The site addressed here on competence protein ComFB poses a mixed chemical problem. Helical segments and loops, including the C-terminal tail, place acidic and basic side chains beside small hydrophobic patches and exposed backbone. A binder, here an antibody Fv, has to compensate for the water that any polar group loses on burial.

Target sequence: MTKEGLVMQRVHNVMEDAVADLLQQQWRNLPAACHCDGCKADVYALTLNRLKPHYVRMPVGSMYVKAHLMTVQSRATILTALTESVKIISADPHH

Starting Fv: VH: QVQLQESGPGLVKPSETLSLTCTVSGFSPSSSGVHWVRQAPGKGLEWLGVIYNEKSPEYNTPFTSRLTISVDTSKNQFSLKLSSVTAADTAVYYCARWRRRSKHHWGQGTLVTVSS VL: EIVLTQSPDFQSVTPKEKVTITCRASQSVMNLLHWYQQKPDQSPKLLIKHASELASGIPSRFSGSGSGTDFTLTINSLEAEDAATYYCQQSASVHRTFGQGTKLEIK

Computed backbone of the complex, before any changes:
């Protein structure tokens, strides 16, 4: 592969996984005005857009992703963003 | 079919409490909240706050010490109380229901004048 | 607080002309920027949501564009009934804010 061709190979934003995992774990406990799938998707998207992405090259990132996501600081940062997103979406929910 | 209507006194004396009611129909207050917005004569729109459940009103920062927003689901009513009013609180007050993927509905507004 | 600054504050416009109103946010609001029209003694009416989505029942001469911090409302062929005040509004923060308004008058 050339330098230009390598850029597109299996790059993934691991924050998609990290946010999805915490959202799935915490969704029922988050104080959303509406817990429908549309509101959940809106919270997920808004949270991703408010956090710095963490791009890695797959598949090497599997173990490093788990180690990074297990830190207390990373989980707290994501949960804070999720909580703020819930407030924003709940004021004007999906339906 | 969704309707909101503000009601309350047209005149309030300085230092007293302004109390408004937003009566709603076409949706359940327990599943949906409203925003409160005001507009001083000749001025722009000012967001006051929102309540989307009985436990979580959010207030605009300048109003946190004076503003109470609440809901009575059995009466289909939202309420706004603003304490210690001055002439600067003279405005048309609106309640509104906003949805991300649907229509936005506003009440007609009610003018409140603060005057001796 | 997210400050929205509209430009111009006032514009006198000839019918059938294209009108452009801008709204600049003090920080990114992504696409969570909405446009309202308000005529005297009336409640605000939603024109555009999420920067570019035309609200139900709004004539196609209205359009919106932009993302992040810079947004534009366009009226492609102004009609007399479009004389009104226009506000941008953001929903990217728990505390909503409005722009100061742009008043359009017909020459």
């Amino acid at each position: 592969m050339t330098k230009e061709g390598l850029v597109m190979q299996r790059v993934h934003n691991v924050m998609e996984d990290a946010v999805a995992d915490l959202l799935q774990q915490q969704w029922r406990n988050l104080p959303a005005a509406c817990h429908c799938d549309g509101c959940k998707a809106d919270v997920y998207a808004l949270t991703l857009n408010r956090l710095k992405p963490h791009y890695v090259r797959m598949p090497v990132g599997s173990m490093y992703v788990k180690a990074h996501l297990m830190t207390v600081q990373s989980r707290a940062t994501i949960l804070t963003a999720l909580t703020e997103s819930v407030k924003i979406i709940s004021a004007d929910p999906h339906h | 079919q969704v309707q909101l209507q503000e009601s309350g006194p047209g005149l309030v004396k300085p230092s007293e409490t302004l109390s408004l009611t937003c009566t709603v129909s076409g949706f359940s207050p327990s599943s949906s909240g409203v925003h409160w917005v005001r507009q001083a004569p000749g001025k722009g729109l000012e967001w006051l706050g929102v309540i989307y459940n009985e436990k979580s009103p959010e207030y605009n920062t300048p109003f946190t010490s004076r503003l109470t927003i609440s809901v009575d689901t059995s009466k289909n009513q939202f309420s706004l109380k603003l304490s210690s009013v001055t002439a600067a609180d003279t405005a048309v007050y609106y309640c509104a229901r906003w949805r991300r993927r649907s229509k936005h509905h506003w009440g007609q507004g009610t003018l409140v004048t603060v005057s001796s | 607080e997210i400050v929205l600054t509209q430009s111009p504050d006032f514009q006198s416009v000839t019918p059938k002309e294209k009108v452009t109103i801008t709204c600049r946010a003090s920080q990114s609001v992504m696409n969570l920027l909405h446009w309202y029209q308000q005529k005297p003694d009336q409640s605000p009416k939603l024109l555009i949501k999420h920067a570019s989505e035309l609200a139900s029942g709004i004539p196609s001469r209205f359009s919106g564009s932009g993302s992040g911090t810079d947004f534009t409302l366009t009226i492609n062929s102004l009609e007399a009934e479009d004389a009104a005040t226009y506000y941008c509004q953001q929903s990217a923060s728990v505390h909503r804010t409005f722009g100061q308004g742009t008043k359009l008058e017909i020459k």

None of these antibodies has been made or assayed, and all structures and binding outcomes are computed. Binder residues carry H: or L: for the heavy or light chain, target residues have no prefix, and numbering is sequential along each chain. Each mutant is built from and compared with the baseline, the best design so far.

## H:Ser32 to Asn

H:Ser32, in CDR-H1, has no persistent contact with the target. The Asn mutant should bind about as well as the baseline does. Asn likewise finds no partner, which may explain the indifference, although H:Tyr52 picks up a contact with Ala91. The mutation is not kept.

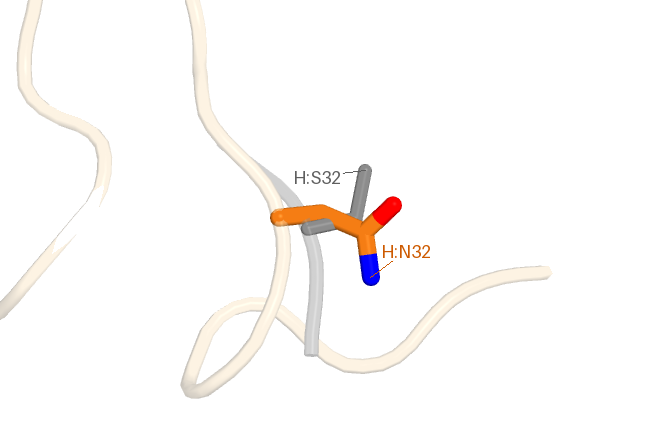
H:Ser32 to Asn, with the old side chain gray and the new one orange; target residues, blue in close-ups, are too distant to appear. In every panel, a dashed line is a polar contact in that particular model; the text counts only contacts that most of the models share.

## H:Arg100 to Asn

Next consider H:Arg100 to Asn, in CDR-H3. The arginine lies against Asp42 and Ile89, forms a salt bridge with Asp42, and hydrogen-bonds to the backbone of Asp92 and, through its own backbone, to that of Pro93. The mutation is predicted to help binding.

Asn preserves both hydrogen bonds and trades the Asp42 and Ile89 contacts for packing against His94. Elsewhere, H:Tyr52 gains Ala91 and L:Met30 leaves Leu46. A compact amide may suit the target's tail well enough to outweigh the lost salt bridge. H:Asn100 enters the baseline.

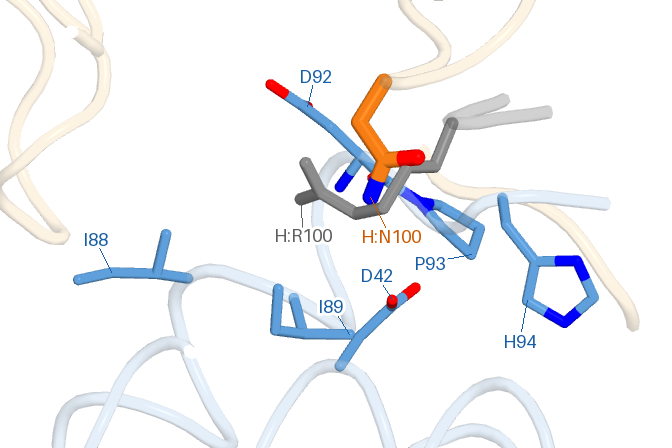
H:Arg100 to Asn, with target residues including Asp42, Ile89, Asp92, Pro93 and His94.

## H:Asn53 to Gly and L:His95 to Leu

The binder is changed by H:Asn53 to Gly in CDR-H2 and L:His95 to Leu in CDR-L3. The asparagine only grazes Pro31, and the histidine has no stable target partner. What follows for predicted binding is enhancement.

H:Gly53 just reaches Ala33, and L:Leu95 remains unengaged. These contacts do not explain the gain, and neither mutation can be credited alone. Both are carried forward.

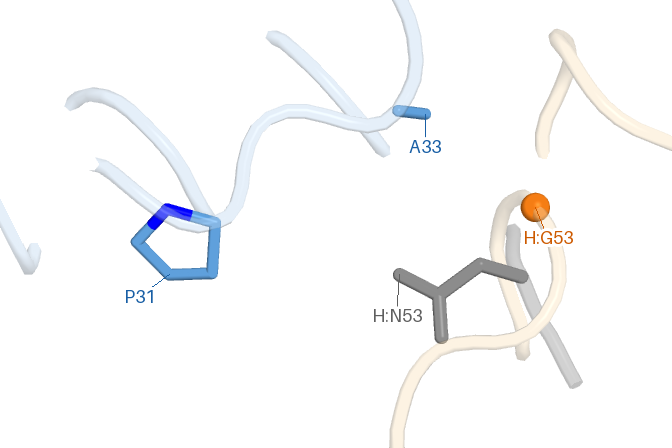
H:Asn53 to Gly, beside target Pro31 and Ala33.

## L:Arg96 to Pro

L:Arg96, in CDR-L3, forms a salt bridge with Asp92 and a hydrogen bond to the Ile88 backbone. On mutation to Pro, affinity is expected to decrease sharply.

Proline, lacking both charge and a hydrogen-bond donor, replaces neither interaction. Two hydrogen bonds present in the current baseline also disappear, from H:Arg97 to the His95 backbone and from H:Asn100 to Asp42, suggesting that the disturbance spreads to CDR-H3. L:Arg96 stays.

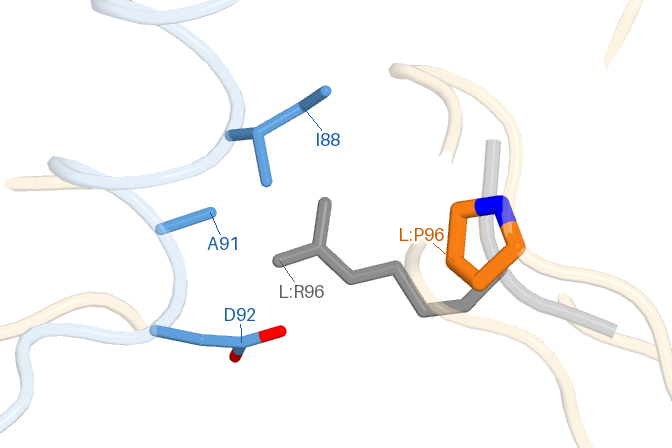
L:Arg96 to Pro, with target Ile88, Ala91 and Asp92.

## H:Gly53 to Tyr

H:Gly53 makes only marginal contact with Ala33. The binder with Tyr here should bind far less avidly than the baseline. The ring finds no lasting partner, and H:Asn100 loses its bond to Asp42. The loop may prefer glycine's small size or backbone freedom, a reading also compatible with the earlier replacement of Asn. Glycine is retained.

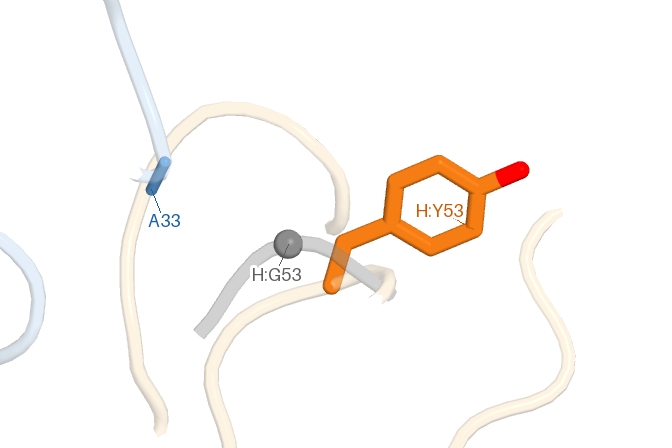
H:Gly53 to Tyr, near target Ala33.

## H:Ser32 to Asn in the current baseline

Consider H:Ser32 to Asn again, now that the serine lightly brushes Pro93. In this background the mutation is predicted to help binding.

Asn forms a hydrogen bond to His95, plausibly because its amide reaches farther than a hydroxyl. Since the same mutation is neutral in the starting design, the intervening changes probably bring this position within range of the tail. H:Asn32 joins the baseline.

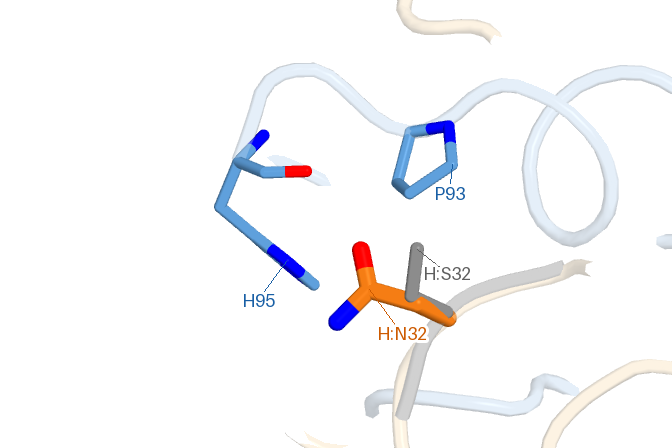
H:Ser32 to Asn, with target Pro93 and His95.

## H:His35 to Tyr

H:His35, in CDR-H1, hydrogen-bonds to Asp92 and the Ala91 backbone. It is changed to Tyr, and the computed consequence for binding is severe impairment.

No reliable bound structure emerges, so new contacts cannot be assigned. The longer phenol probably cannot fit where the imidazole serves both partners. The baseline is unchanged.

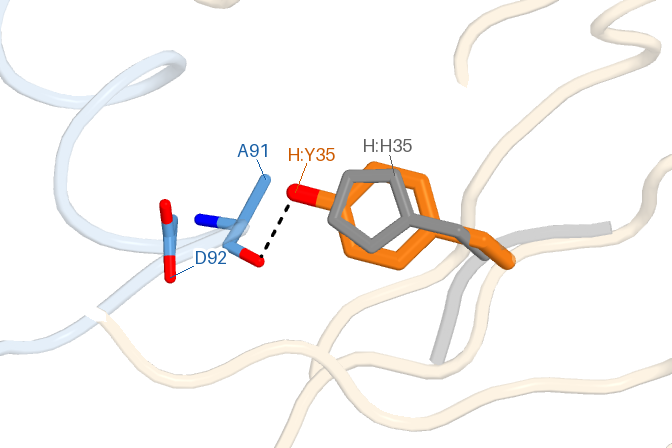
H:His35 to Tyr, with target Ala91 and Asp92.

## H:Lys55 to Trp and L:Ala92 to Glu

H:Lys55, in CDR-H2, rests on Pro31, while the backbone of L:Ala92, in CDR-L3, hydrogen-bonds to Arg50. With Trp and Glu in their respective places, predicted affinity falls steeply.

The mutant cannot be placed on the target with confidence. Either the bulky indole or the added carboxylate could be responsible, and neither is kept.

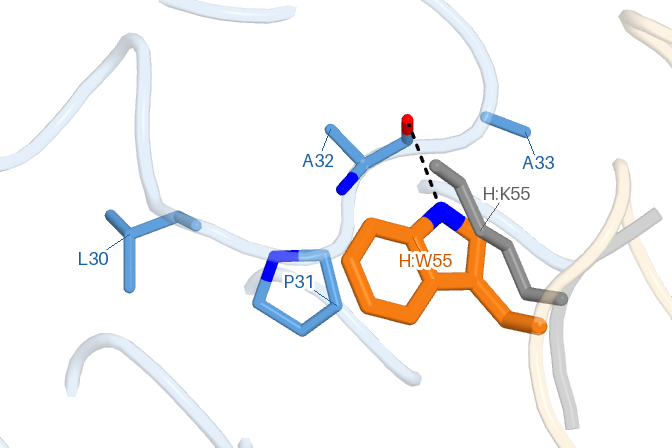
H:Lys55 to Trp, beside target Leu30, Pro31, Ala32 and Ala33.

## H:Arg99 to Glu

H:Arg99, in CDR-H3, lies against His95. The Glu mutant should bind less avidly than the baseline. Glu still touches His95, so the contacts alone do not account for the decline. Charge reversal is a plausible cause, since this loop faces the acidic Asp42 and Asp92. Arginine remains.

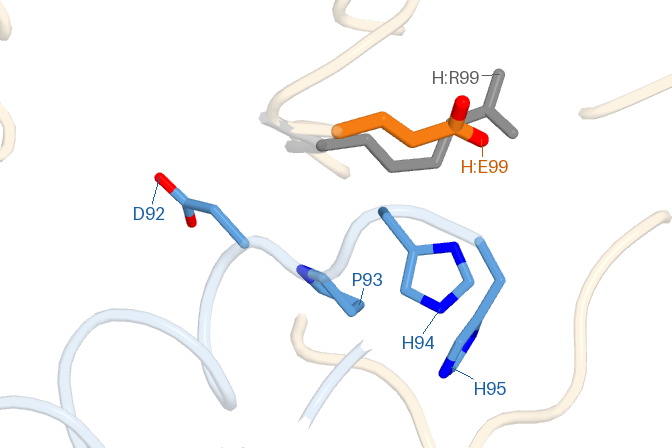
H:Arg99 to Glu, with the target segment from Asp92 to His95.

## L:Met30 to Tyr

L:Met30, in CDR-L1, sits against Asn49 and Arg50. A binder carrying Tyr here should hold the target much less avidly than the baseline.

Tyr contacts Leu46 and Asn49, and L:Val94 gains Ile88. However, hydrogen bonds are lost from H:Asn32 to His95, from H:Arg97 to the His95 backbone and from H:Asn100 to the Asp92 backbone. The rigid ring may shift the Fv at the expense of its hold on the tail. Methionine is retained.

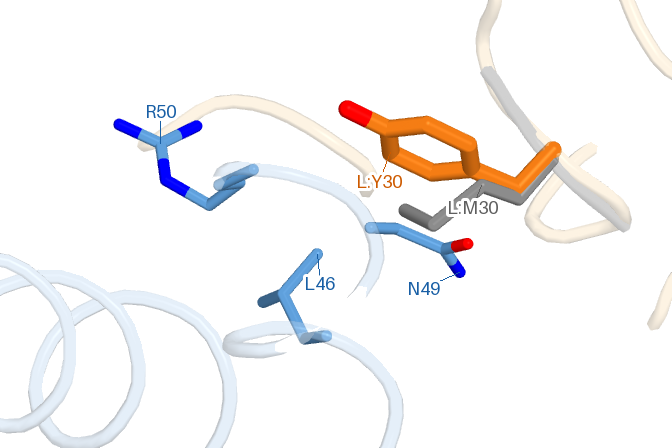
L:Met30 to Tyr, with target Leu46, Asn49 and Arg50 and the old binder overlaid on the new pose.

## H:Tyr52 to Leu and H:Glu58 to Asp

In CDR-H2, H:Tyr52 covers Ala33, Lys87, Ser90 and Ala91, and H:Glu58 forms a salt bridge with Lys87. The mutant with Leu and Asp, respectively, should bind far more weakly than the baseline.

Asp keeps the salt bridge, but Leu reaches only Ala33 and Ser90. H:Val50 loses Ala91, and H:Asn32 and H:Arg97 lose their bonds to His95, although H:Arg99 gains contact with Pro93 and a bond to the His95 backbone. Reduced packing is a likely cause, but the effects of the two mutations are not separated. Both are dropped.

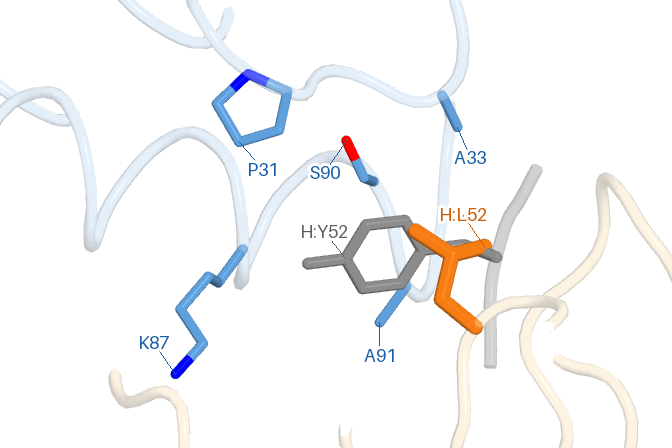
H:Tyr52 to Leu, with target Pro31, Ala33, Lys87, Ser90 and Ala91.

## H:Asn32 to Ser and H:Gly33 to Leu

Now take H:Asn32 to Ser together with H:Gly33 to Leu. The asparagine hydrogen-bonds to His95, and the glycine skims Ser90, Ala91 and Pro93. The pair is predicted to hurt binding greatly.

The bound arrangement becomes uncertain. Restoring Ser undoes an earlier gain, and Leu may add a clash where the target approaches the loop backbone, though it is not examined alone. The baseline stands.

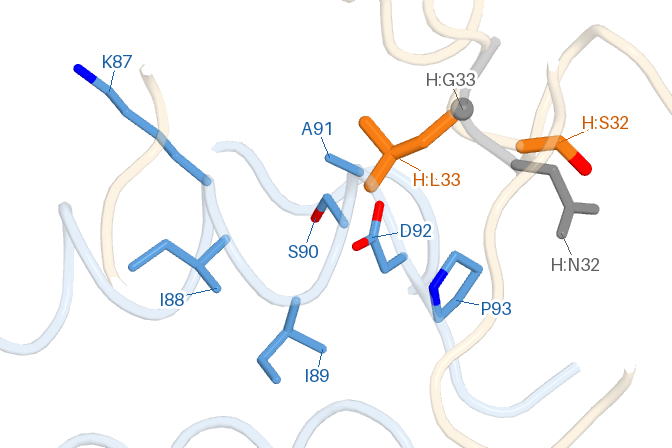
H:Asn32 to Ser and H:Gly33 to Leu, overlaid on the baseline pose, with target Lys87 through Pro93.

## H:His35 to Tyr and L:Leu32 to His

The binder is changed by H:His35 to Tyr and, in CDR-L1, L:Leu32 to His. H:His35 bonds to Asp92 and the Ala91 backbone, whereas L:Leu32 scarcely meets Leu46. What follows is a large loss of modelled binding.

No dependable complex is obtained. H:Tyr35 does this by itself, so L:His32 evidently offers no rescue, and its own effect is unknown. Neither is adopted.

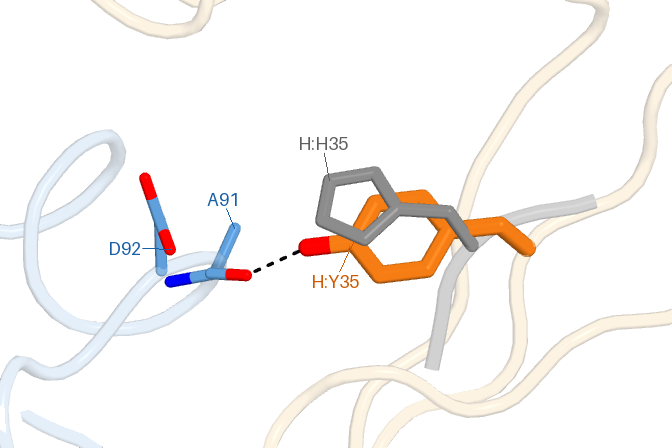
H:His35 to Tyr in the double mutant, with target Ala91 and Asp92.

## L:Ala92 to Gly

L:Ala92 engages Arg50 through its backbone. On mutation to Gly, affinity is expected to stay about level. The hydrogen bond persists, and L:Val94 adds a contact with Glu84. The methyl group appears dispensable, as befits a main-chain interaction. The baseline keeps Ala.

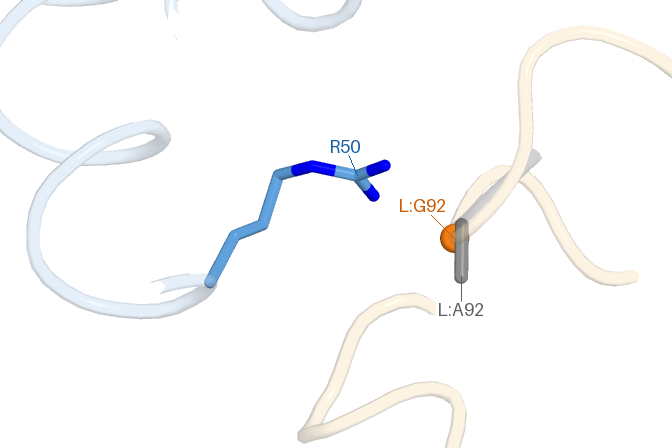
L:Ala92 to Gly, with target Arg50.

## H:Trp98 to Ser

H:Trp98, in CDR-H3, leans on Asp92. The binder with Ser here should bind far less avidly than the baseline.

Ser gains a hydrogen bond to Asp92, but H:Asn32 and H:Arg97 lose theirs to His95, as does H:Asn100 to Asp42. The indole probably braces the surrounding loops in a way that a small hydroxyl cannot. Tryptophan stays.

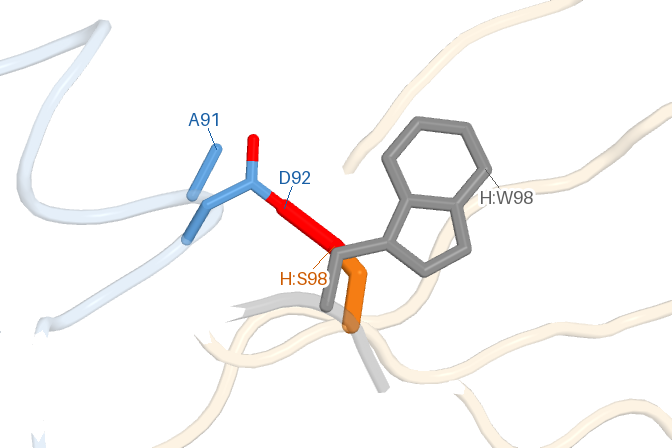
H:Trp98 to Ser, with target Ala91 and Asp92.

## The resulting design and the site's preferences

The best design carries H:Ser32 to Asn, H:Asn53 to Gly, H:Arg100 to Asn and L:His95 to Leu, and is predicted to bind far better than the starting Fv.

Final Fv: VH: QVQLQESGPGLVKPSETLSLTCTVSGFSPSSNGVHWVRQAPGKGLEWLGVIYGEKSPEYNTPFTSRLTISVDTSKNQFSLKLSSVTAADTAVYYCARWRNRSKHHWGQGTLVTVSS VL: EIVLTQSPDFQSVTPKEKVTITCRASQSVMNLLHWYQQKPDQSPKLLIKHASELASGIPSRFSGSGSGTDFTLTINSLEAEDAATYYCQQSASVLRTFGQGTKLEIK

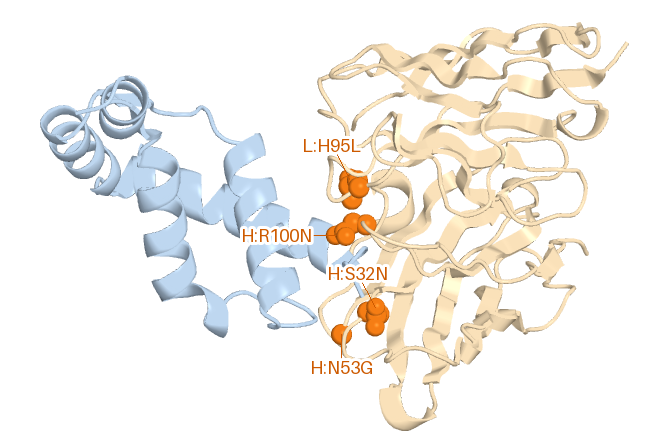
The whole final complex, with the target pale blue, the binder pale orange and side chains that differ from the start as orange spheres.

The predictions favor a closely fitted polar network around the target's C-terminal stretch, Ala91 to His95. At its center, Asp92 takes a hydrogen bond from H:His35, a positive charge from L:Arg96 and aromatic cover from H:Trp98. Compact amides at H:32 and H:100 bond to the tail, while H:Asn100 and the basic H:Arg101 engage Asp42. Around this core, the favored design has a broad aromatic ring at H:52, an acid at H:58 opposite Lys87, a flexible hydrophobic chain at L:30, and a small residue at L:92 whose backbone meets Arg50.

The same predictions disfavor tyrosine at H:35, H:53 or L:30, an acid at H:99, loss of the L:Arg96 or H:Trp98 side chain and, less certainly, bulk in place of H:Gly33. In these models, a contact gained locally is poor compensation when hydrogen bonds to the tail are lost elsewhere.